The target was an (S)-ureidoglycine aminohydrolase cupin domain-containing protein from Pseudomonadota.

Target sequence: MKEITVDSNPSEAVLKKLGVAHWPTWEKDVSVFPWAFVTTEIALIVEGECEMTPADGGPSTTFKAGDLVVFPNGYKGTWEVKKPLKKQFKHKDGNLVKCALSRFKILKNRLKSNN

Starting minibinder sequence: GLSDEELSRAFKRDFIAHLVENQGDVDEAEMDELYNEKKKKYGKDYDRLFDNFLAKVENASPDRLKRLDARVIKLVKAKKPSDAQYNEFLDAAQ

Structure prediction before any mutation:
Amino acid sequence: MKEITVDSNPSEAVLKKLGVAHWPTWEKDVSVFPWAFVTTEIALIVEGECEMTPADGGPSTTFKAGDLVVFPNGYKGTWEVKKPLKKQFKHKDGNLVKCALSRFKILKNRLKSNN
Amino acid sequence: GLSDEELSRAFKRDFIAHLVENQGDVDEAEMDELYNEKKKKYGKDYDRLFDNFLAKVENASPDRLKRLDARVIKLVKAKKPSDAQYNEFLDAAQ
Repeated sequence: MKEITVDSNPSEAVLKKLGVAHWPTWEKDVSVFPWAFVTTEIALIVEGECEMTPADGGPSTTFKAGDLVVFPNGYKGTWEVKKPLKKQFKHKDGNLVKCALSRFKILKNRLKSNN
Repeated sequence: GLSDEELSRAFKRDFIAHLVENQGDVDEAEMDELYNEKKKKYGKDYDRLFDNFLAKVENASPDRLKRLDARVIKLVKAKKPSDAQYNEFLDAAQ
């Protein structure tokens, strides 16, 4: 399973070029929950402190406010939100609607095949 | 019941509202749950309504996809969009 990457000091020029200011914001209170990424997601952590523990037993990854994080497609693990999280995020190779519909197409075909 | 146009519009609204309720970011398990919920709600019409929406998105130009994505992001940032805001998206997605 590909690893999460963390840039602890992303330049303002990189953030501006990526267009982070236009990305949607996602928030989560202190909690522990599983997550399976269905796309590669790029996120700027605006607030909080988190740990991701991979389901395959590899090493955990920590990240906090200020970090630019890349979650690889197919990464499956457990979020631990230690301080309330706010992230700005995008799907690297798509948009919100297209990514969701493409996932539904895969799921629909899987269920149709099993029935 | 509802006309096909009304069903199509309701389906798109339900789909986008679910993304908004999840702040635009969902995992595999949430997507599976959404699929089952909408399949139950729309019954025999689900596959047709979904396929039509998917085809419109898959066949859209890159510029149209960018504009649709920008409208969805605006809904997500509003957190609790008004009916007027949803209708603005639905009109653009028609």

Nothing here was measured; every structure and every outcome is a prediction.

## Mutant 1: position 76

Changing valine 76 to threonine, in the binder's fourth helix, was predicted to be very harmful. Valine lay at the edge of contact with the target's Pro24 and Leu96, while threonine grazed only Pro24. A hydroxyl may suit these nonpolar neighbours poorly, though such faint contacts hardly explain so large an effect. The starting design remained the running best.

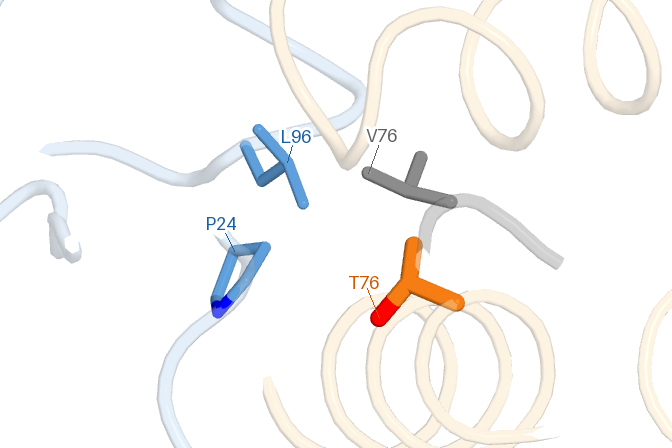
Valine 76 to threonine, with the old side chain in gray, the new one in orange, and the target's Pro24 and Leu96 in blue. Each close-up shows one of several predicted models, with close polar atoms joined by dashes; the text goes by what most predictions agree on, which may be fewer bonds.

## Mutant 2: position 25

Aspartate 25 to glutamine, in the loop after the binder's first helix, came out ahead in the prediction. Aspartate formed a salt bridge with the target's Lys87 but also sat close to its negatively charged Glu41. Glutamine hydrogen-bonded to both, kept the contacts with target Trp26 and Phe89, and reached Trp35. A neutral amide can both donate and accept hydrogen bonds, which probably suited this site of mixed charge. This mutant became the running best.

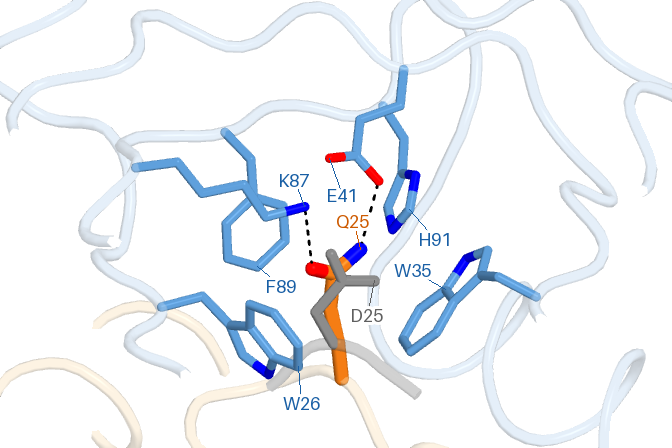
Aspartate 25 to glutamine, among the target's Trp26, Trp35, Glu41, Lys87 and Phe89.

## Mutant 3: position 77

Lysine 77 to methionine, in the binder's fourth helix, was predicted to destabilize the complex greatly. Lysine donated a hydrogen bond to the backbone of target His22, whereas methionine rested against target Pro24. The nonpolar contact apparently could not replace the polar one, and lysine stayed.

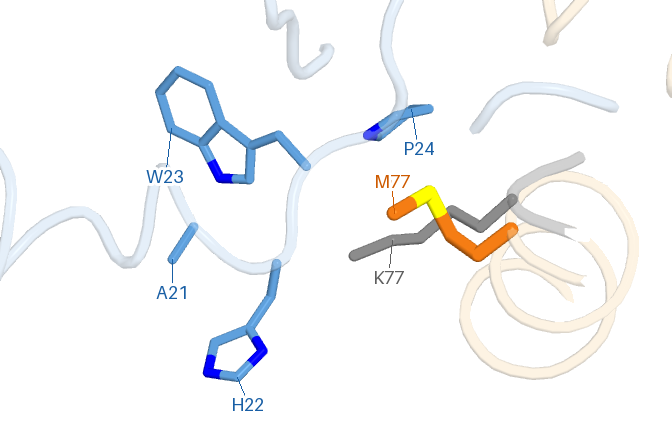
Lysine 77 to methionine, beside the target's His22, Trp23 and Pro24.

## Mutant 4: position 69

With aspartate 69 changed to leucine in its fourth helix, the binder was predicted to bind far worse. Both side chains lay against the target's Asn95, but only aspartate hydrogen-bonded to the backbone of the adjacent Leu96. Leucine has a similar branched shape without the oxygens, so the missing bond was a likely cause. The substitution was dropped.

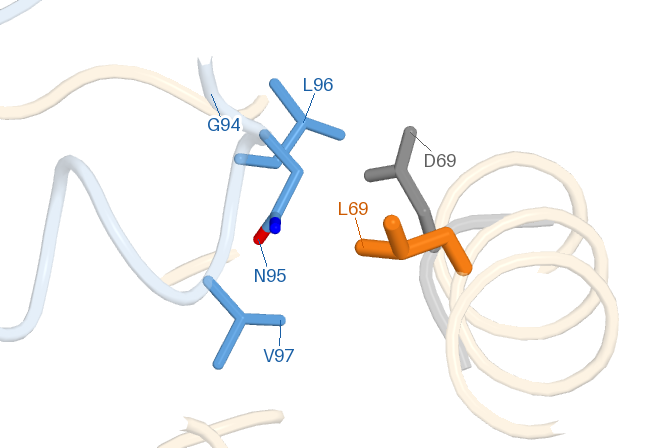
Aspartate 69 to leucine, with the target's Gly94, Asn95, Leu96 and Val97.

## Mutant 5: position 50

Phenylalanine 50 to leucine, in the binder's third helix, came out far behind in the prediction. The ring spanned Leu101, Phe104, Lys105 and Lys108 along a target helix, and leucine reached only Phe104. Hydrophobic character alone seemed insufficient without the breadth of the ring, and phenylalanine was retained.

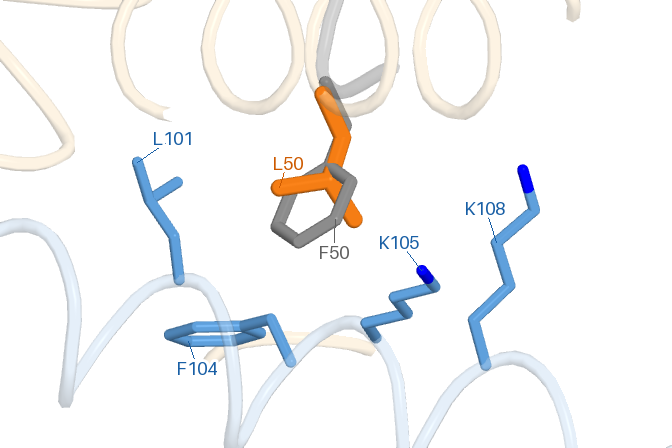
Phenylalanine 50 to leucine, facing the target's Leu101, Phe104, Lys105 and Lys108.

## Mutant 6: position 73

In the binder's fourth helix, isoleucine 73 to arginine was predicted to be strongly harmful. Arginine preserved isoleucine's contact with target Leu96 and added hydrogen bonds to the target backbone at His91 and Asp93. However, the binder's Asn22 and Gln23 lost their hydrogen bonds to target Trp26 and Glu27. Those distant losses may have outweighed the local gains. The running best was unchanged.

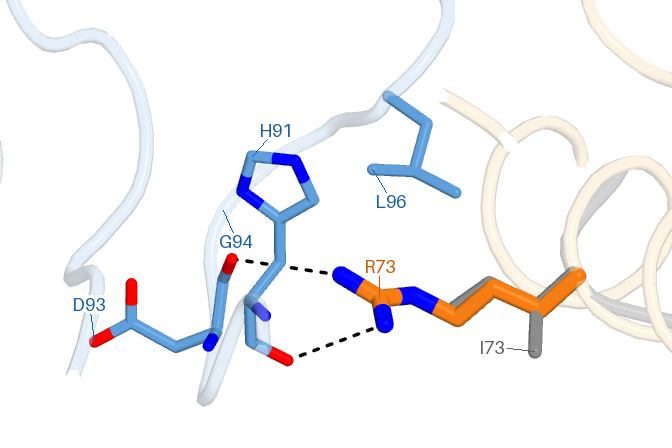
Isoleucine 73 to arginine, with the old binder laid onto the new pose near the target's His91, Asp93 and Leu96.

## Mutant 7: position 53

The mutant carrying phenylalanine 53 to isoleucine, in the binder's third helix, was predicted to bind worse. Phenylalanine touched the target's Val97 and Leu101, but isoleucine met only Leu101. The binder's Ile16 and Phe89 also lost touch with Val97, suggesting that the smaller side chain loosened a shared hydrophobic cluster. Phenylalanine stayed.

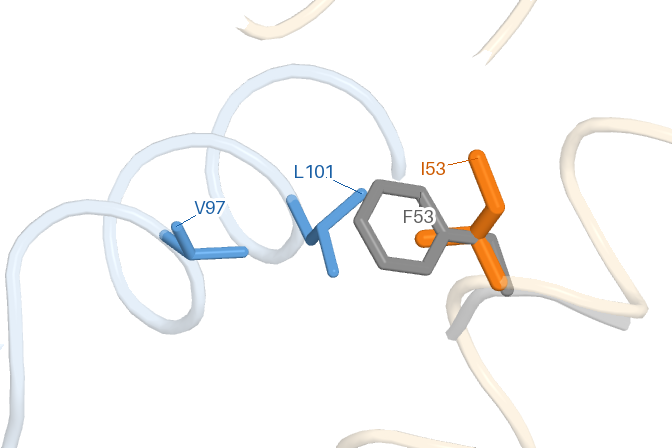
Phenylalanine 53 to isoleucine, next to the target's Val97 and Leu101.

## Mutant 8: position 27

Aspartate 27 to threonine, in the loop after the binder's first helix, was predicted to stabilize the complex. Aspartate paired with the target's Lys28 and lay against its Phe33 and Trp35, while threonine kept only Phe33. The contacts alone did not explain the gain, although a neutral side chain may be easier than a carboxylate to shield from water beside aromatic rings. Thr27 joined Gln25 in the running best.

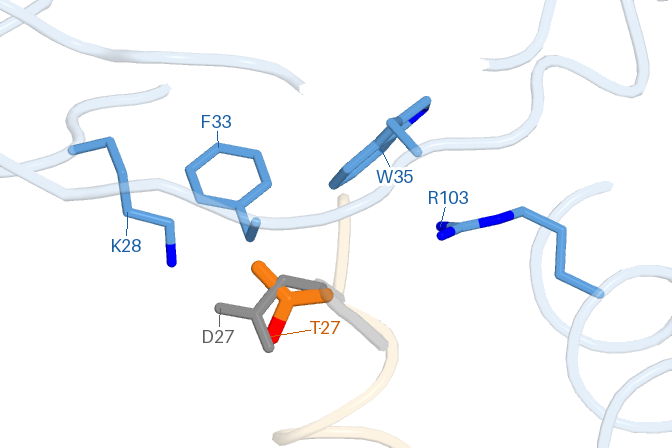
Aspartate 27 to threonine, with the target's Lys28, Phe33 and Trp35.

## Mutant 9: position 69

Aspartate 69 to phenylalanine, in the binder's fourth helix, was predicted to destabilize the complex severely. The contact with target Asn95 and the hydrogen bond to the Leu96 backbone disappeared. The ring settled instead on target Val97 and Ala100, and the whole binder shifted. As with leucine, removing the hydrogen-bond acceptor appeared costly, and aspartate was kept.

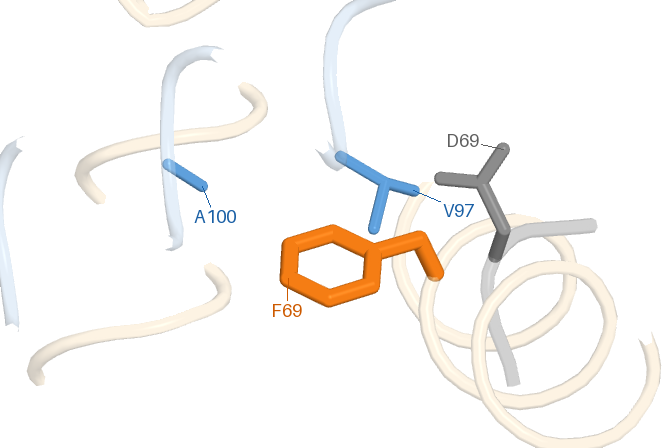
Aspartate 69 to phenylalanine, with the old binder superimposed on the new pose beside the target's Val97 and Ala100.

## Mutant 10: position 57

Changing valine 57 to lysine, in the binder's third helix, left the mutant far behind in the prediction. Valine fitted against the target's Lys98 and Leu101, and lysine held only Leu101. A long, positive side chain was probably a poor match for a nonpolar patch bordered by another lysine. Valine remained in place.

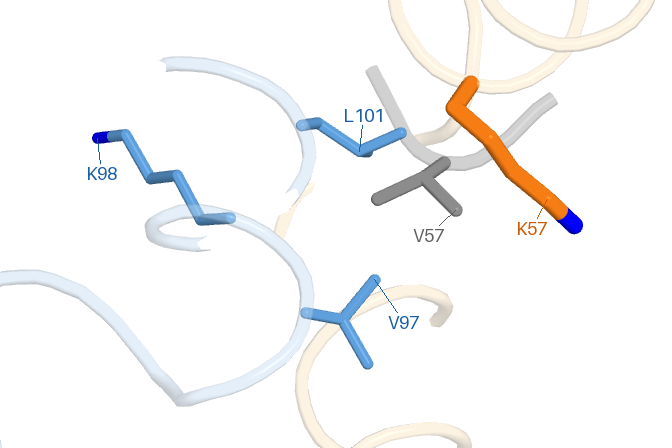
Valine 57 to lysine, near the target's Val97, Lys98 and Leu101.

## Mutant 11: positions 27, 73 and 77

This mutant combined threonine 27 to tyrosine in the binder's loop with isoleucine 73 to tryptophan and lysine 77 to phenylalanine in its fourth helix. It was predicted to bind far worse. The old residues had contacted the target's Phe33, Leu96 and His22, respectively, but the mutant could not be placed reliably, leaving its contacts unknown. Added bulk or the loss of lysine's hydrogen bond may have mattered, though no single substitution could be blamed. None was kept.

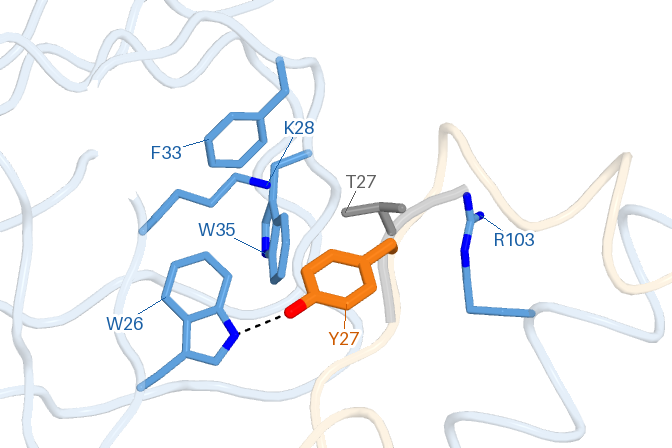
Threonine 27 to tyrosine, with the target's Trp26, Lys28, Phe33 and Trp35.

## Mutant 12: position 54

Leucine 54 to aspartate, in the binder's third helix, was predicted to be harmless, with no clear benefit. Leucine leaned on the target's Leu101 and Lys105. Aspartate gave up Leu101 but formed a salt bridge with Lys105, as did the binder's Glu58. Charge pairing plausibly offset the lost hydrophobic contact. The running best kept leucine.

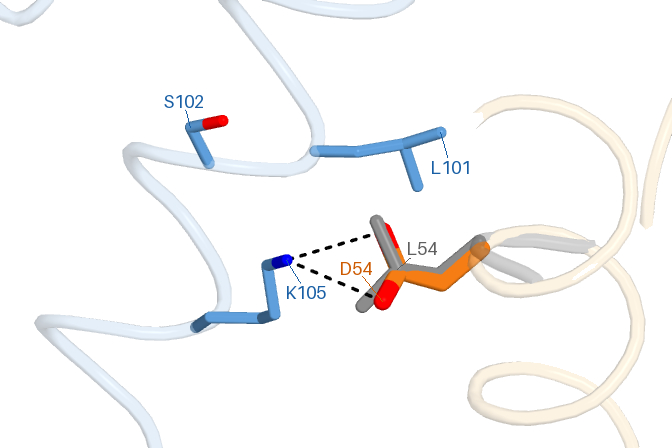
Leucine 54 to aspartate, beside the target's Leu101, Ser102 and Lys105.

## Mutant 13: position 25

In the binder's loop, glutamine 25 to tryptophan was predicted to be highly harmful. Tryptophan kept the backbone hydrogen bond to target Trp26 and extended the packing to target Phe37 and Trp79. Yet it pressed against the target's Glu41 and Lys87 without glutamine's hydrogen bonds to them. Covering charged groups in this way probably cost more than the packing returned. Glutamine stayed.

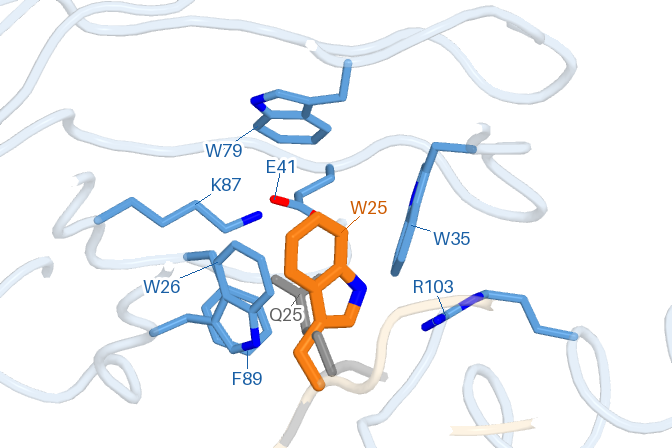
Glutamine 25 to tryptophan, among the target's Trp26, Trp35, Glu41, Trp79, Lys87 and Phe89.

## Mutant 14: position 22

Asparagine 22 to aspartate, at the end of the binder's first helix, came out far behind in the prediction. Asparagine had a backbone hydrogen bond with target Trp26, which aspartate merely brushed. The binder's Gln23 also lost its contact with Trp26 and its bond to the backbone of target Glu27. The new charge may have unsettled this stretch, and the substitution was not carried forward.

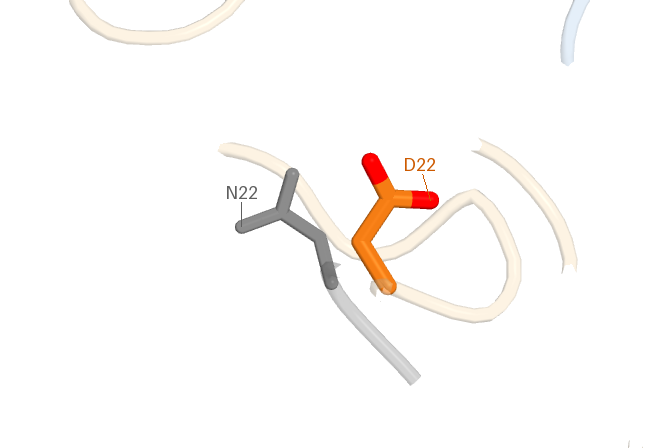
Asparagine 22 to aspartate, with no target residue near enough to be drawn.

## Mutant 15: positions 26, 32 and 72

Valine 26 to proline in the binder's loop, aspartate 32 to leucine in its second helix and valine 72 to alanine in its fourth were together predicted to be helpful. Proline preserved a backbone hydrogen bond to target Arg103 and may have stiffened the loop. Leucine reached target Leu111, whereas aspartate had only skimmed Leu107. Alanine largely withdrew from valine's partners, target Leu96 and Val97. The individual contributions could not be separated, and all three entered the running best.

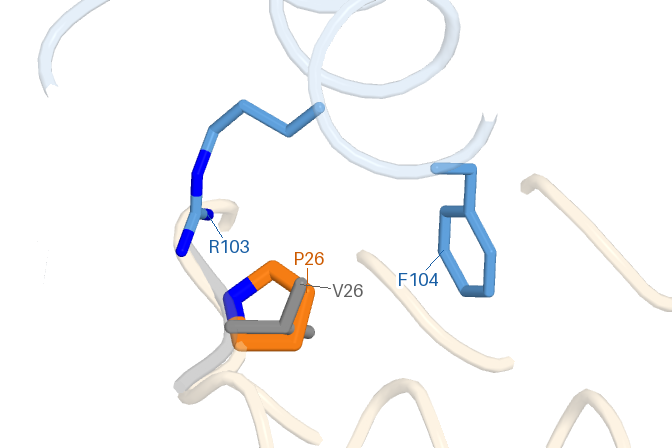
Valine 26 to proline, next to the target's Arg103 and Phe104.

## Mutant 16: position 69

Aspartate 69 to glutamine, in the binder's fourth helix, came out about level in the prediction. Like aspartate, glutamine touched target Asn95 and hydrogen-bonded to the Leu96 backbone. Set beside leucine and phenylalanine, this suggested that the position needed the hydrogen bond more than the negative charge. The running best retained aspartate.

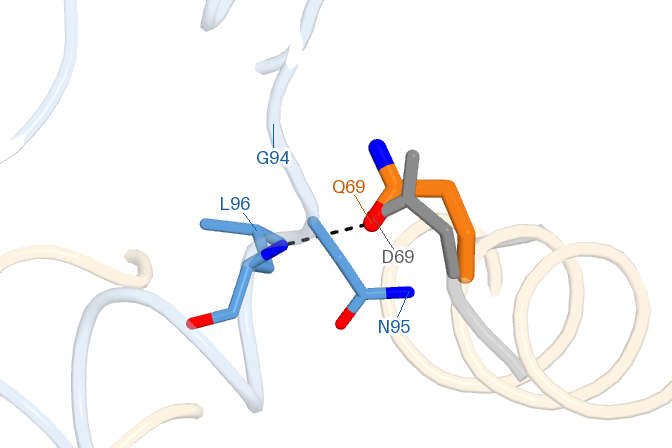
Aspartate 69 to glutamine, with the target's Gly94, Asn95 and Leu96.

## Mutant 17: position 32

With leucine 32 changed to valine in its second helix, the binder was predicted to bind about equally well. The contact moved from the target's Leu111 to Leu107, one helical turn away. One nonpolar contact seemed to serve as well as the other, and leucine stayed.

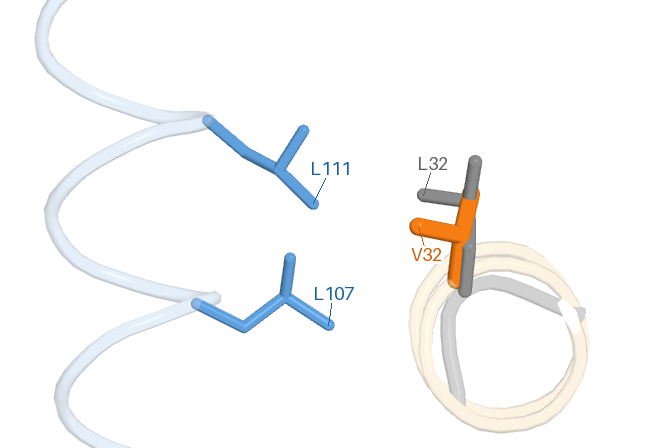
Leucine 32 to valine, facing the target's Leu107 and Leu111.

## The overall best and the target's preferences

Mutant 15 was the overall best and was predicted to bind far better than the start. It carried aspartate 25 to glutamine, valine 26 to proline, aspartate 27 to threonine, aspartate 32 to leucine and valine 72 to alanine.

Final sequence: GLSDEELSRAFKRDFIAHLVENQGQPTEAEMLELYNEKKKKYGKDYDRLFDNFLAKVENASPDRLKRLDARAIKLVKAKKPSDAQYNEFLDAAQ

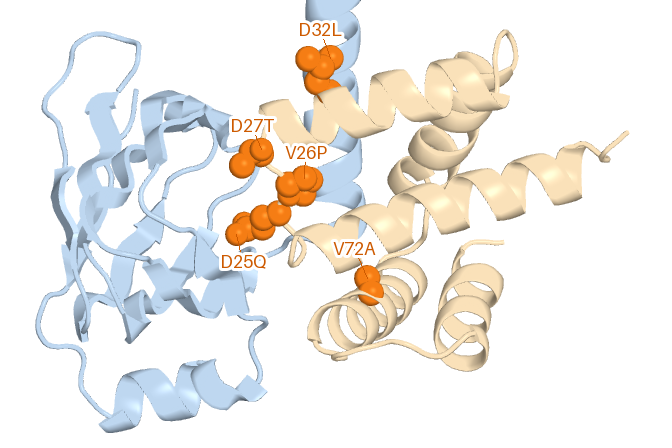
The whole final complex, with the target in pale blue, the binder in pale orange and the side chains that differ from the start as orange spheres.

The predictions favored a hydrophobic binder face along the target helix from Leu96 to Leu111, with aromatic rings at binder positions 50 and 53 and compact nonpolar side chains at 57 and 76. The binder's Phe15, Met31 and Tyr35 also lined this face but were never varied. Position 32 accepted leucine or valine, and position 54 could trade packing for a salt bridge.

In the binder's loop, the predictions favored neutral polar side chains: glutamine at 25 to bridge the target's Glu41 and Lys87, and threonine at 27, with asparagine retained nearby at 22. In the fourth helix, they favored partners for the target backbone, namely an acceptor such as aspartate or glutamine at 69 and lysine at 77. They disfavored new charges at binder positions 22, 57 and 73, smaller side chains in place of the rings at 50 and 53, and hydrophobic replacements for the hydrogen-bonding side chains at 25, 69 and 77, even when these made new contacts.